Designing a minibinder against peptidyl-tRNA hydrolase

The starting design is a 65-residue minibinder that lays its first helix against a largely helical surface of the target, peptidyl-tRNA hydrolase, and pairs its third strand with one of the target's strands.

Target sequence: MEENIKQVIIIRKDLKMPKGKMVAQGSHASLGAILETMRRKELNKNSYELILDIEKHSDLDVWINGIFKKVCLYVNSESELTNIYNKAMEMKLPAYMTVDLGLTVFNGVKQKTAVAIGPAKGDKIDEITGNLKLL

Starting design: VDEALQASLLLIIRLLFRRIDGGEDTASAEVEDSQGNRAYAEATRDPDDPDWYRLRIRIDRADRQ

Structure prediction before any mutation:
């Protein structure tokens, strides 16, 4: 079988996040890439509903029922991360960029920390990320 | 989606999908995190087209968040 369905998570290594924070940011991106494909309906101030219709044998169906393949890669700049996200959106792949609110002090500067792409066909994802290094 | 629910939510979604794939027509699960945020997930096979199913997730945030 040549159809490899995977999700790729790209981390900003230059931010020098502690390992636990890298895991949290990547995990947020991973789930976010799925949730962004769902319709959202606000129910009230504290509640909302997400809805997705799934076809059997779609990329999501195959990935979530299979080995659940995830690959973790890194980049060393915001511009690289943003370019990867934009390419994924241009190719109409599921994608999500995690933005941390900058919980440090005064400046509160938001940081783009991670991107997830997929689940999707691995050869399509490799067009964007095939030259990146494993984290 | 709250960070505390994230770790459980994807696992729950996967378990529901496996139950549908295994032949159930509907499956559901609920999780609550330590802060009182709740997620209720339900997967339902389309009664008119068995090749389609719907995932529905309701998120209820705790007021004290």
């Amino acid at each position: 079988m040549e159809e490899n369905i995977k999700q790729v998570i790209i981390i900003r290594k230059d931010l020098k996040m502690p390992k636990g924070k890298m895991v949290a940011q990547g995990s947020h991106a991973s789930l976010g890439a799925i949730l962004e494909t769902m319709r959202r309906k606000e129910l009230n101030k504290n509640s909302y509903e997400l809805i997705l219709d799934i076809e059997k044998h779609s990329d999501l169906d195959v990935w979530i029922n299979g080995i659940f393949k995830k690959v973790c890669l890194y980049v060393n700049s915001e511009s690289e991360l943003t370019n990867i996200y934009n390419k994924a959106m241009e190719m109409k792949l599921p994608a999500y960029m995690t933005v941390d609110l900058g919980l440090t002090v005064f400046n509160g500067v938001k940081q783009k920390t991670a991107v997830a792409i997929g689940p999707a066909k691995g050869d399509k994802i490799d067009e964007i990320t095939g030259n990146l290094k494993l984290l | 989606v709250d960070e505390a629910l994230q770790a459980s939510l994807l696992l729950i979604i996967r378990l529901l999908f496996r139950r549908i794939d295994g032949g159930e027509d509907t499956a559901s699960a609920e999780v609550e995190d330590s802060q009182g945020n709740r997620a209720y997930a339900e997967a339902t096979r389309d009664p008119d087209d068995p090749d389609w199913y719907r995932l529905r997730i309701r998120i209820d945030r705790a007021d004290r968040q």

Every structure and binding outcome described here comes from computation, not from experiment.

On the binder's helix, Q6 hydrogen-bonds to target H28, L9 and L10 lean on target L31, and R14 bonds to the backbone of target I64 and G66. Binder F17 rests on a nonpolar patch formed by target I54, L60 and I64. From binder D51 to R61, alternate residues form a ladder of backbone hydrogen bonds with the target.

Each variant is made from, and compared with, the working design, meaning the best so far. Residues belong to the binder unless marked as the target's.

Problem: How does Q6→A/R14→K/R18→P compare with the starting design?

Solution: It underperforms in silico and is dropped. Alanine gives up the hydrogen bonds to target H28. Lysine keeps R14's bonds to the target backbone but loses its packing against target I64 and F68. Proline loses the bond to target N65 and may also strain the helix. Any of these could contribute.

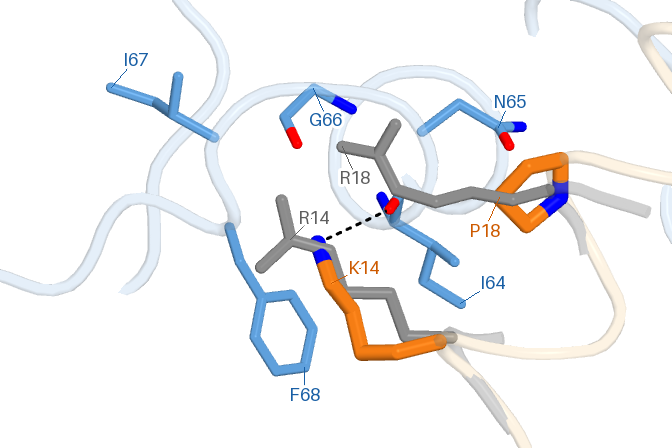
R14→K and R18→P near target I64, N65, G66 and F68, with old side chains gray, new ones orange and target residues blue. Here and below, any dashes link polar atoms that lie close in one sampled model; a bond that most other predictions lack is treated as absent in the text.

Problem: What comes of F17→A/L55→F/R56→Q?

Solution: The computed result is about level, so the starting design stays. Alanine largely vacates the nonpolar patch, and glutamine ends the salt bridge to target E49. F55 trades target M38 for target L52 and I54, so its ring may partly replace the one removed from position 17.

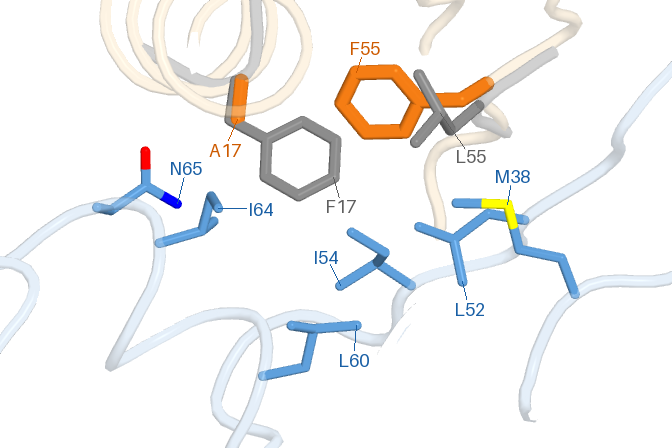
L55→F and F17→A with target M38, L52, I54, L60 and I64.

Problem: How does D21→Q/L55→Y/I59→V fare?

Solution: This variant underperforms by a wide margin in silico. Q21 leaves target N65, Y55 shifts from target M38 to I54, and the smaller V59 still meets target Y48. Elsewhere, Q6 loosens its hold on target H28 and R18 loses its bond to target N65. The losses are too scattered to assign to one substitution.

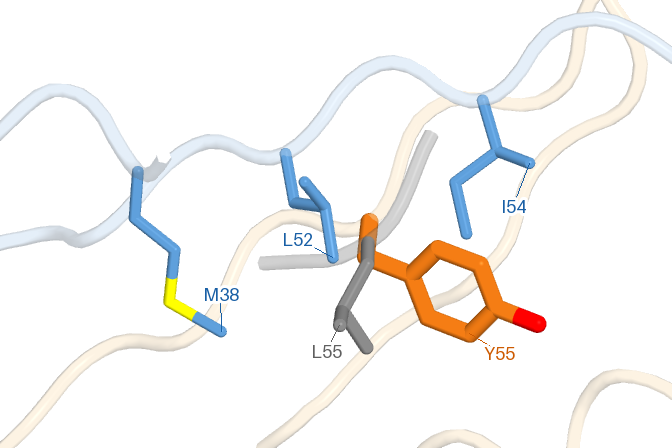
L55→Y beside target M38, L52 and I54.

Problem: What is the effect of D2→S/L5→F/Q6→D?

Solution: It outperforms the start in silico and becomes the working design. D6 no longer bonds to the backbone of target H28 but keeps the bond to its side chain, and a carboxylate may be the better partner for histidine. S2 only grazes that histidine, and F5 makes no lasting target contact. The source of the gain is uncertain, and all three substitutions carry forward.

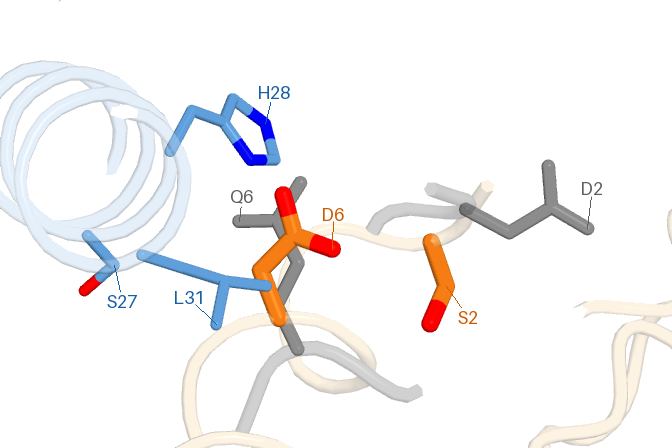
Q6→D and D2→S near target S27, H28 and L31.

Problem: Where does L10→I/R54→N stand?

Solution: In silico, it underperforms the working design. I10 touches target L31 and F68 as leucine did, although a side chain branched so near the backbone generally suits a helix less well. N54 leaves target I51 and turns the salt bridge with target D53 into a hydrogen bond. Either could be responsible.

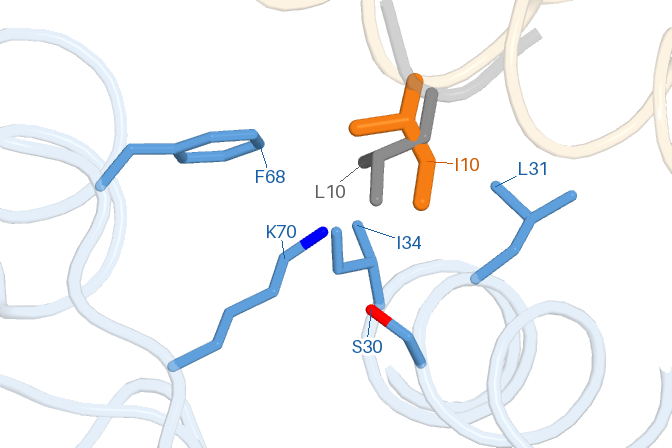
L10→I among target L31, I34 and F68.

Problem: What happens with R54→M/R64→E?

Solution: The prediction hardly moves, and neither is kept. Methionine retains contact with target I51 while removing both the salt bridge to target D53 and a positive charge near target R39, changes that may offset each other. Position 64 loses only a faint touch on target N46.

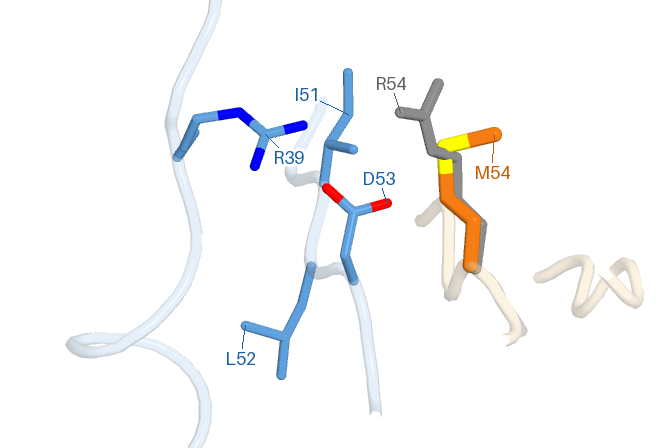
R54→M with target R39, I51 and D53.

Problem: How does E3→A/R18→Q/I59→F compare?

Solution: It roughly ties in silico and is set aside. A3 still meets target A24, while Q18 loses a hydrogen bond to target N65. F59 reaches target L50 as well as Y48, suggesting room for a large nonpolar group. That extra packing may balance the losses, which include Y53's side-chain contacts with target I54 and D61.

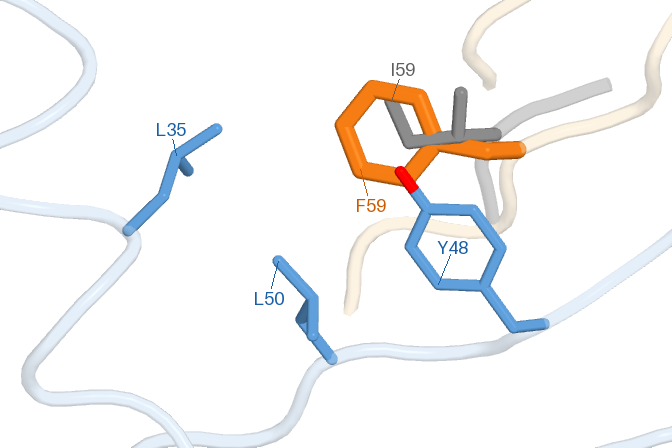
I59→F near target L35, Y48 and L50.

Problem: What does D51→I/I59→T do?

Solution: The pair underperforms in silico. Both positions keep their backbone bonds, and I51 adds contact with target E55, but D60 loses its bond to target S47. Threonine still lies against target Y48, though as a smaller, more polar group it probably suits that aromatic ring less well.

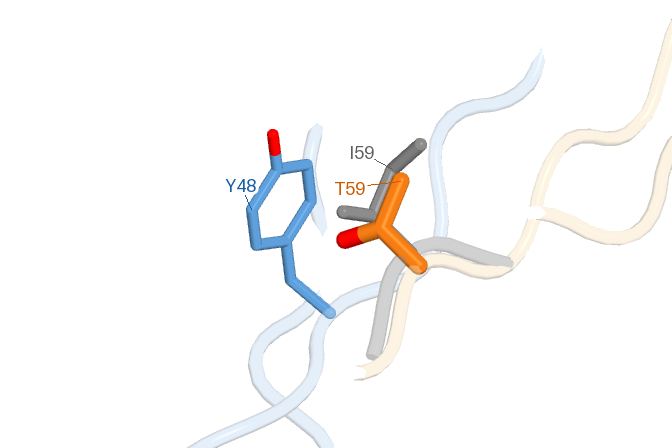
I59→T beside target Y48.

Problem: What is the outcome of Y53→H/D63→N?

Solution: Computed performance is much the same, so the working design stands. Histidine preserves the backbone pairing and packing with target I54 but lets go of target D61, which F17 now touches. Position 63 skims target N46 either way. The tyrosine's hydrogen bond to target D61 therefore looks dispensable.

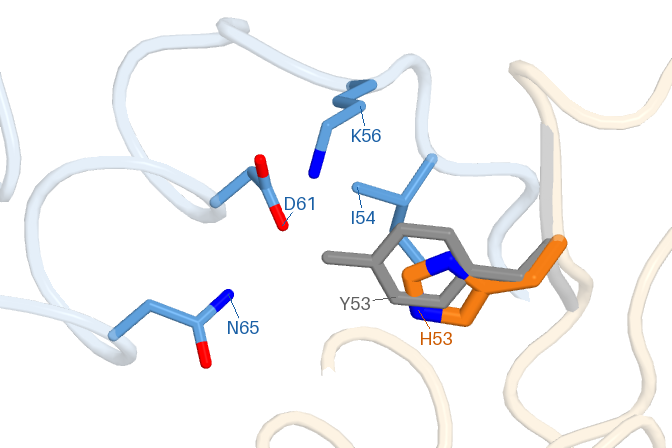
Y53→H with target I54, K56 and D61.

Problem: How does E3→A/Y53→S perform?

Solution: It holds about even in silico and is not adopted. A3 stays against target A24. Serine keeps the backbone bond to target I54 and sheds the tyrosine's side-chain contacts with target I54 and D61, suggesting that these bring little net benefit.

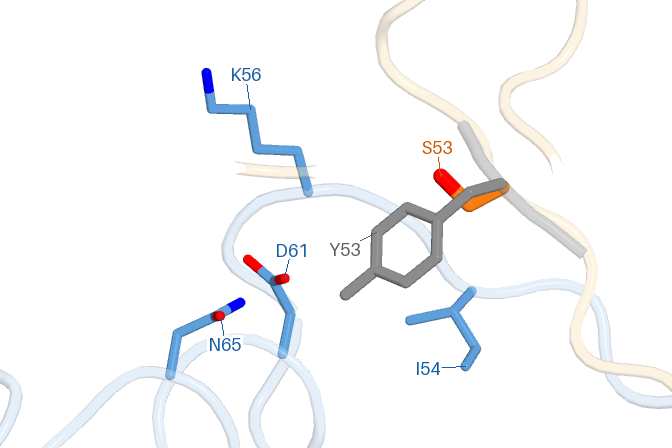
Y53→S near target I54, K56 and D61.

Problem: What follows from L9→F/I59→Q/D60→T?

Solution: Together they underperform in silico. F9 still meets target L31, and T60 touches target S47 without the former hydrogen bond. Q59 gains a hydrogen bond to target Y48, but a polar amide may be a poor exchange for isoleucine's hydrocarbon surface. The variant does not isolate that effect.

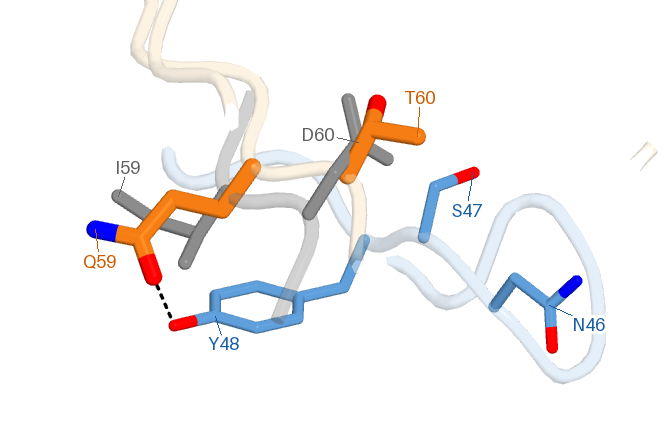
I59→Q and D60→T along target N46, S47 and Y48.

Problem: How does E3→R/F17→K/I59→A turn out?

Solution: It underperforms heavily in silico. R3 leaves target A24, and A59 offers target Y48 only a methyl group. K17 forms a salt bridge with target D61 but abandons target I54, L60 and I64. The new charge pair apparently cannot make up for reduced nonpolar packing on both helix and strand.

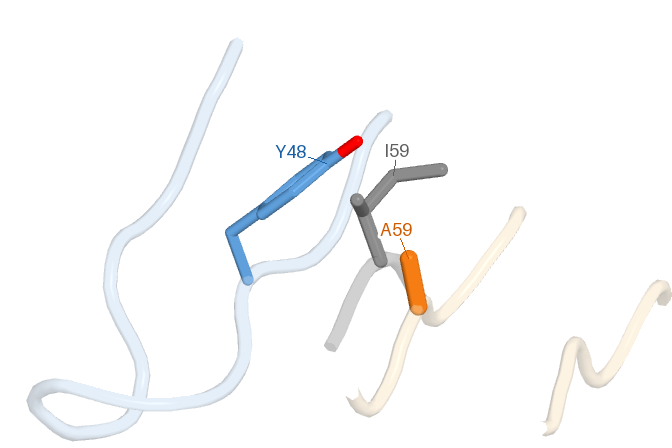
I59→A next to target Y48.

Problem: What results from D21→Y/I59→V/D63→K?

Solution: The variant underperforms in silico. Y21 stays against target N65 but lacks the salt bridge to target K56 that D21 makes in the working design. K63 remains peripheral, while R61 gains packing but approaches the like charge of target R40. Valine keeps isoleucine's contacts with target Y48, though its smaller surface may add to the cost.

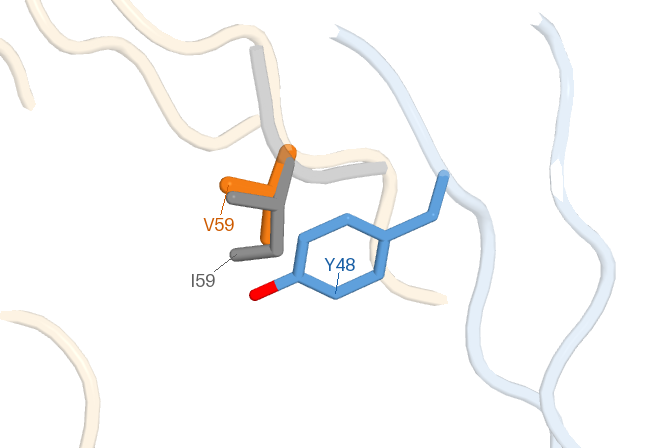
I59→V alongside target Y48.

Problem: Where does D21→N/R58→E land?

Solution: About level in silico, so neither carries forward. N21 keeps contact with target N65 and loses the salt bridge to target K56, which suggests that bridge matters little. E58 lies against target L43 as arginine did, so this contact seems to depend on the side chain's carbon stem more than its charge.

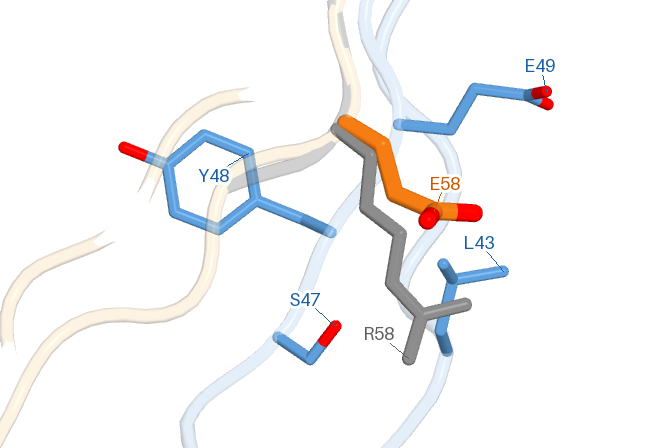
R58→E near target L43, S47 and E49.

Problem: How does D6→A/D21→E/R61→L fare?

Solution: In silico, this combination underperforms. A6 still touches target L31 but loses its hydrogen bond and packing with target H28. E21 only brushes target K56 and N65, and L61 keeps the backbone bond to target N46. Both variants with alanine at position 6 fall behind, which implicates the histidine contact without proving it.

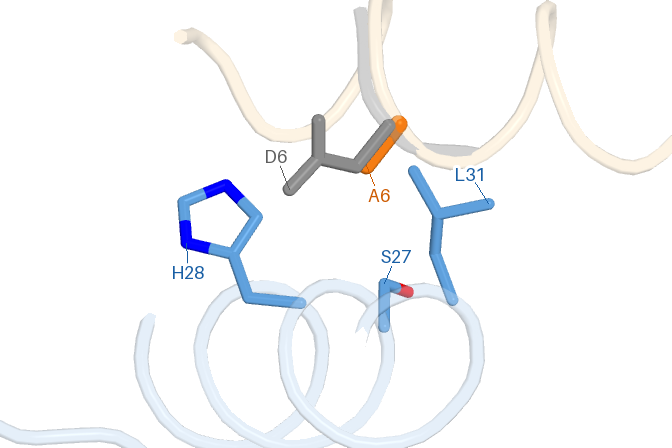
D6→A with target S27, H28 and L31.

Problem: What comes of E3→A/Y53→F?

Solution: It outperforms the working design in silico, and both substitutions are kept. A3 maintains contact with target A24. F53 holds target I54 through backbone and ring but releases target D61, which F17 now touches. R61 gains a bond to target Y48, and D21 loses its salt bridge. Since E3→A with serine at 53 only tied, phenylalanine makes the difference between those variants, perhaps by covering target I54 without a hydroxyl to accommodate.

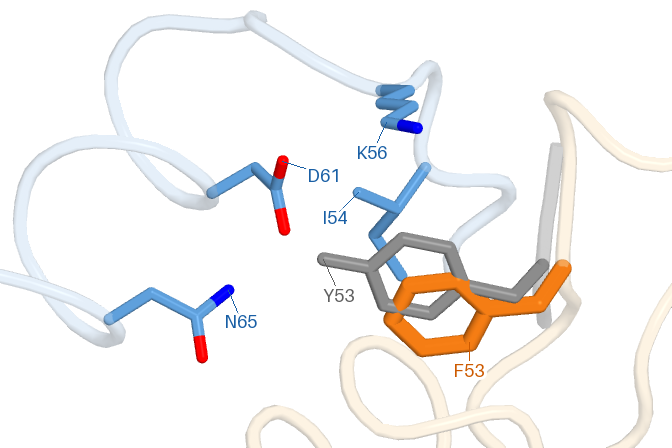
Y53→F beside target I54, K56 and D61.

Problem: What is the effect of R54→N/D60→T?

Solution: Little changes in silico, and the working design stays. N54 hydrogen-bonds to target D53 in place of the salt bridge, and T60 swaps a hydrogen bond for packing with target S47. A new salt bridge from R58 to target E49 may compensate. Each substitution appeared earlier in an underperforming variant, so suspicion shifts toward its companions there, although the background differs.

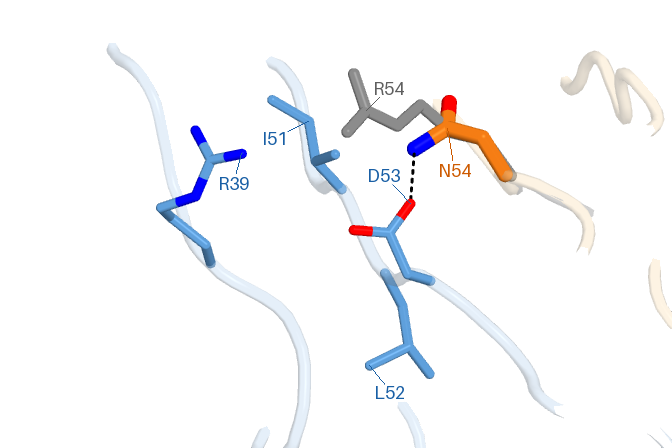
R54→N among target R39, I51 and D53.

Problem: How does A3→E/F17→N/R61→K compare?

Solution: It underperforms severely in silico. N17 hydrogen-bonds to target D61 and N65 and still touches target I64, but leaves target I54 and L60. E3 keeps contact with target A24, K61 loses the bond to target Y48, and L55 slips off target M38. A polar group on the nonpolar patch is a likely contributor.

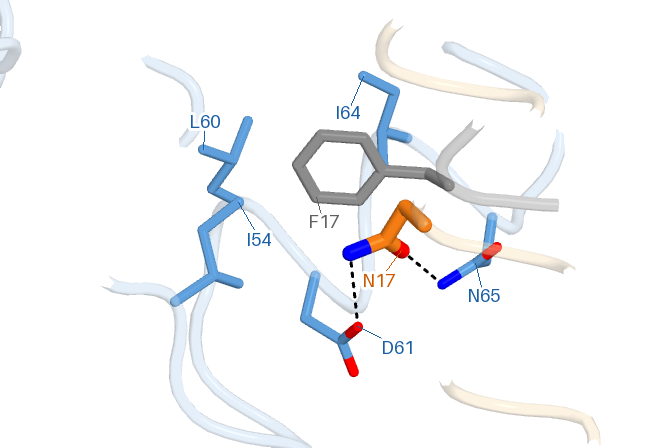
F17→N with target I54, L60, D61, I64 and N65.

Problem: What happens with F17→H/R61→V?

Solution: By a large margin, it underperforms in silico. Histidine keeps target I54 and I64 and bonds to target D61, but loses target L60. V61 retains only its backbone bond to target N46, and L55 again leaves target M38. A polar ring seems a poor stand-in for phenylalanine, though position 61 may share the blame.

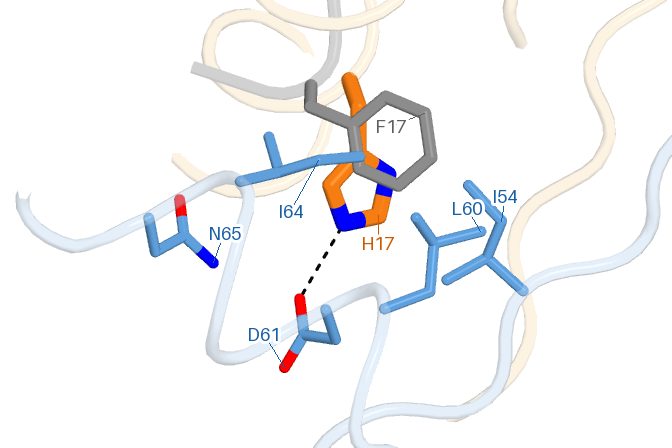
F17→H near target I54, L60, D61 and I64.

The best design overall carries D2→S/E3→A/L5→F/Q6→D/Y53→F. It outperforms the start in silico, and its interface is predicted with confidence.

Final design: VSAAFDASLLLIIRLLFRRIDGGEDTASAEVEDSQGNRAYAEATRDPDDPDWFRLRIRIDRADRQ

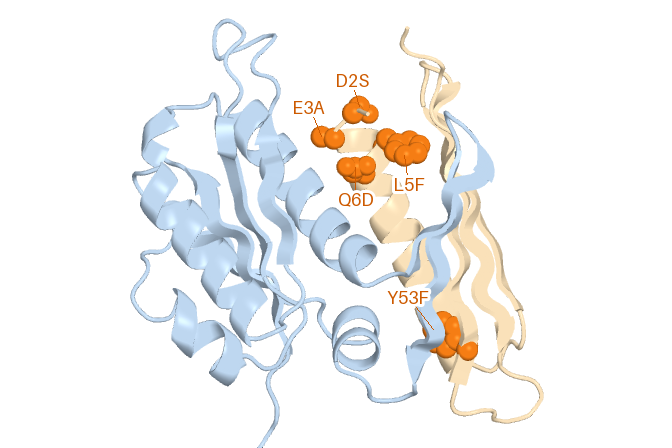
The final complex, with the target pale blue, the binder pale orange and the side chains that differ from the start as orange spheres.

The predictions favor a binder that pairs its backbone with target N46 through K56 and covers the neighboring nonpolar surface. On the strand, they favor phenylalanine at 53 against target I54 and a large nonpolar residue, isoleucine or phenylalanine, at 59 against target Y48. L55 and I57 cover target M38 in the best design, while outward charges at 54 and 58 appear replaceable.

On the helix, the predictions favor a hydrogen-bonding partner for target H28 at position 6, with aspartate in the best design. They also favor keeping the leucines against target L31, R14 reaching the backbone of target I64 and G66, and phenylalanine at 17 over target I54, L60 and I64. Removing that ring is tolerated only in the variant that also places phenylalanine at 55.

The choices to avoid, all inferred from combined substitutions, are alanine at 6, polar or charged residues at 17, and smaller or polar residues at 59. At 17 and 59, variants that trade nonpolar side chains for new hydrogen bonds or a salt bridge consistently underperform in silico.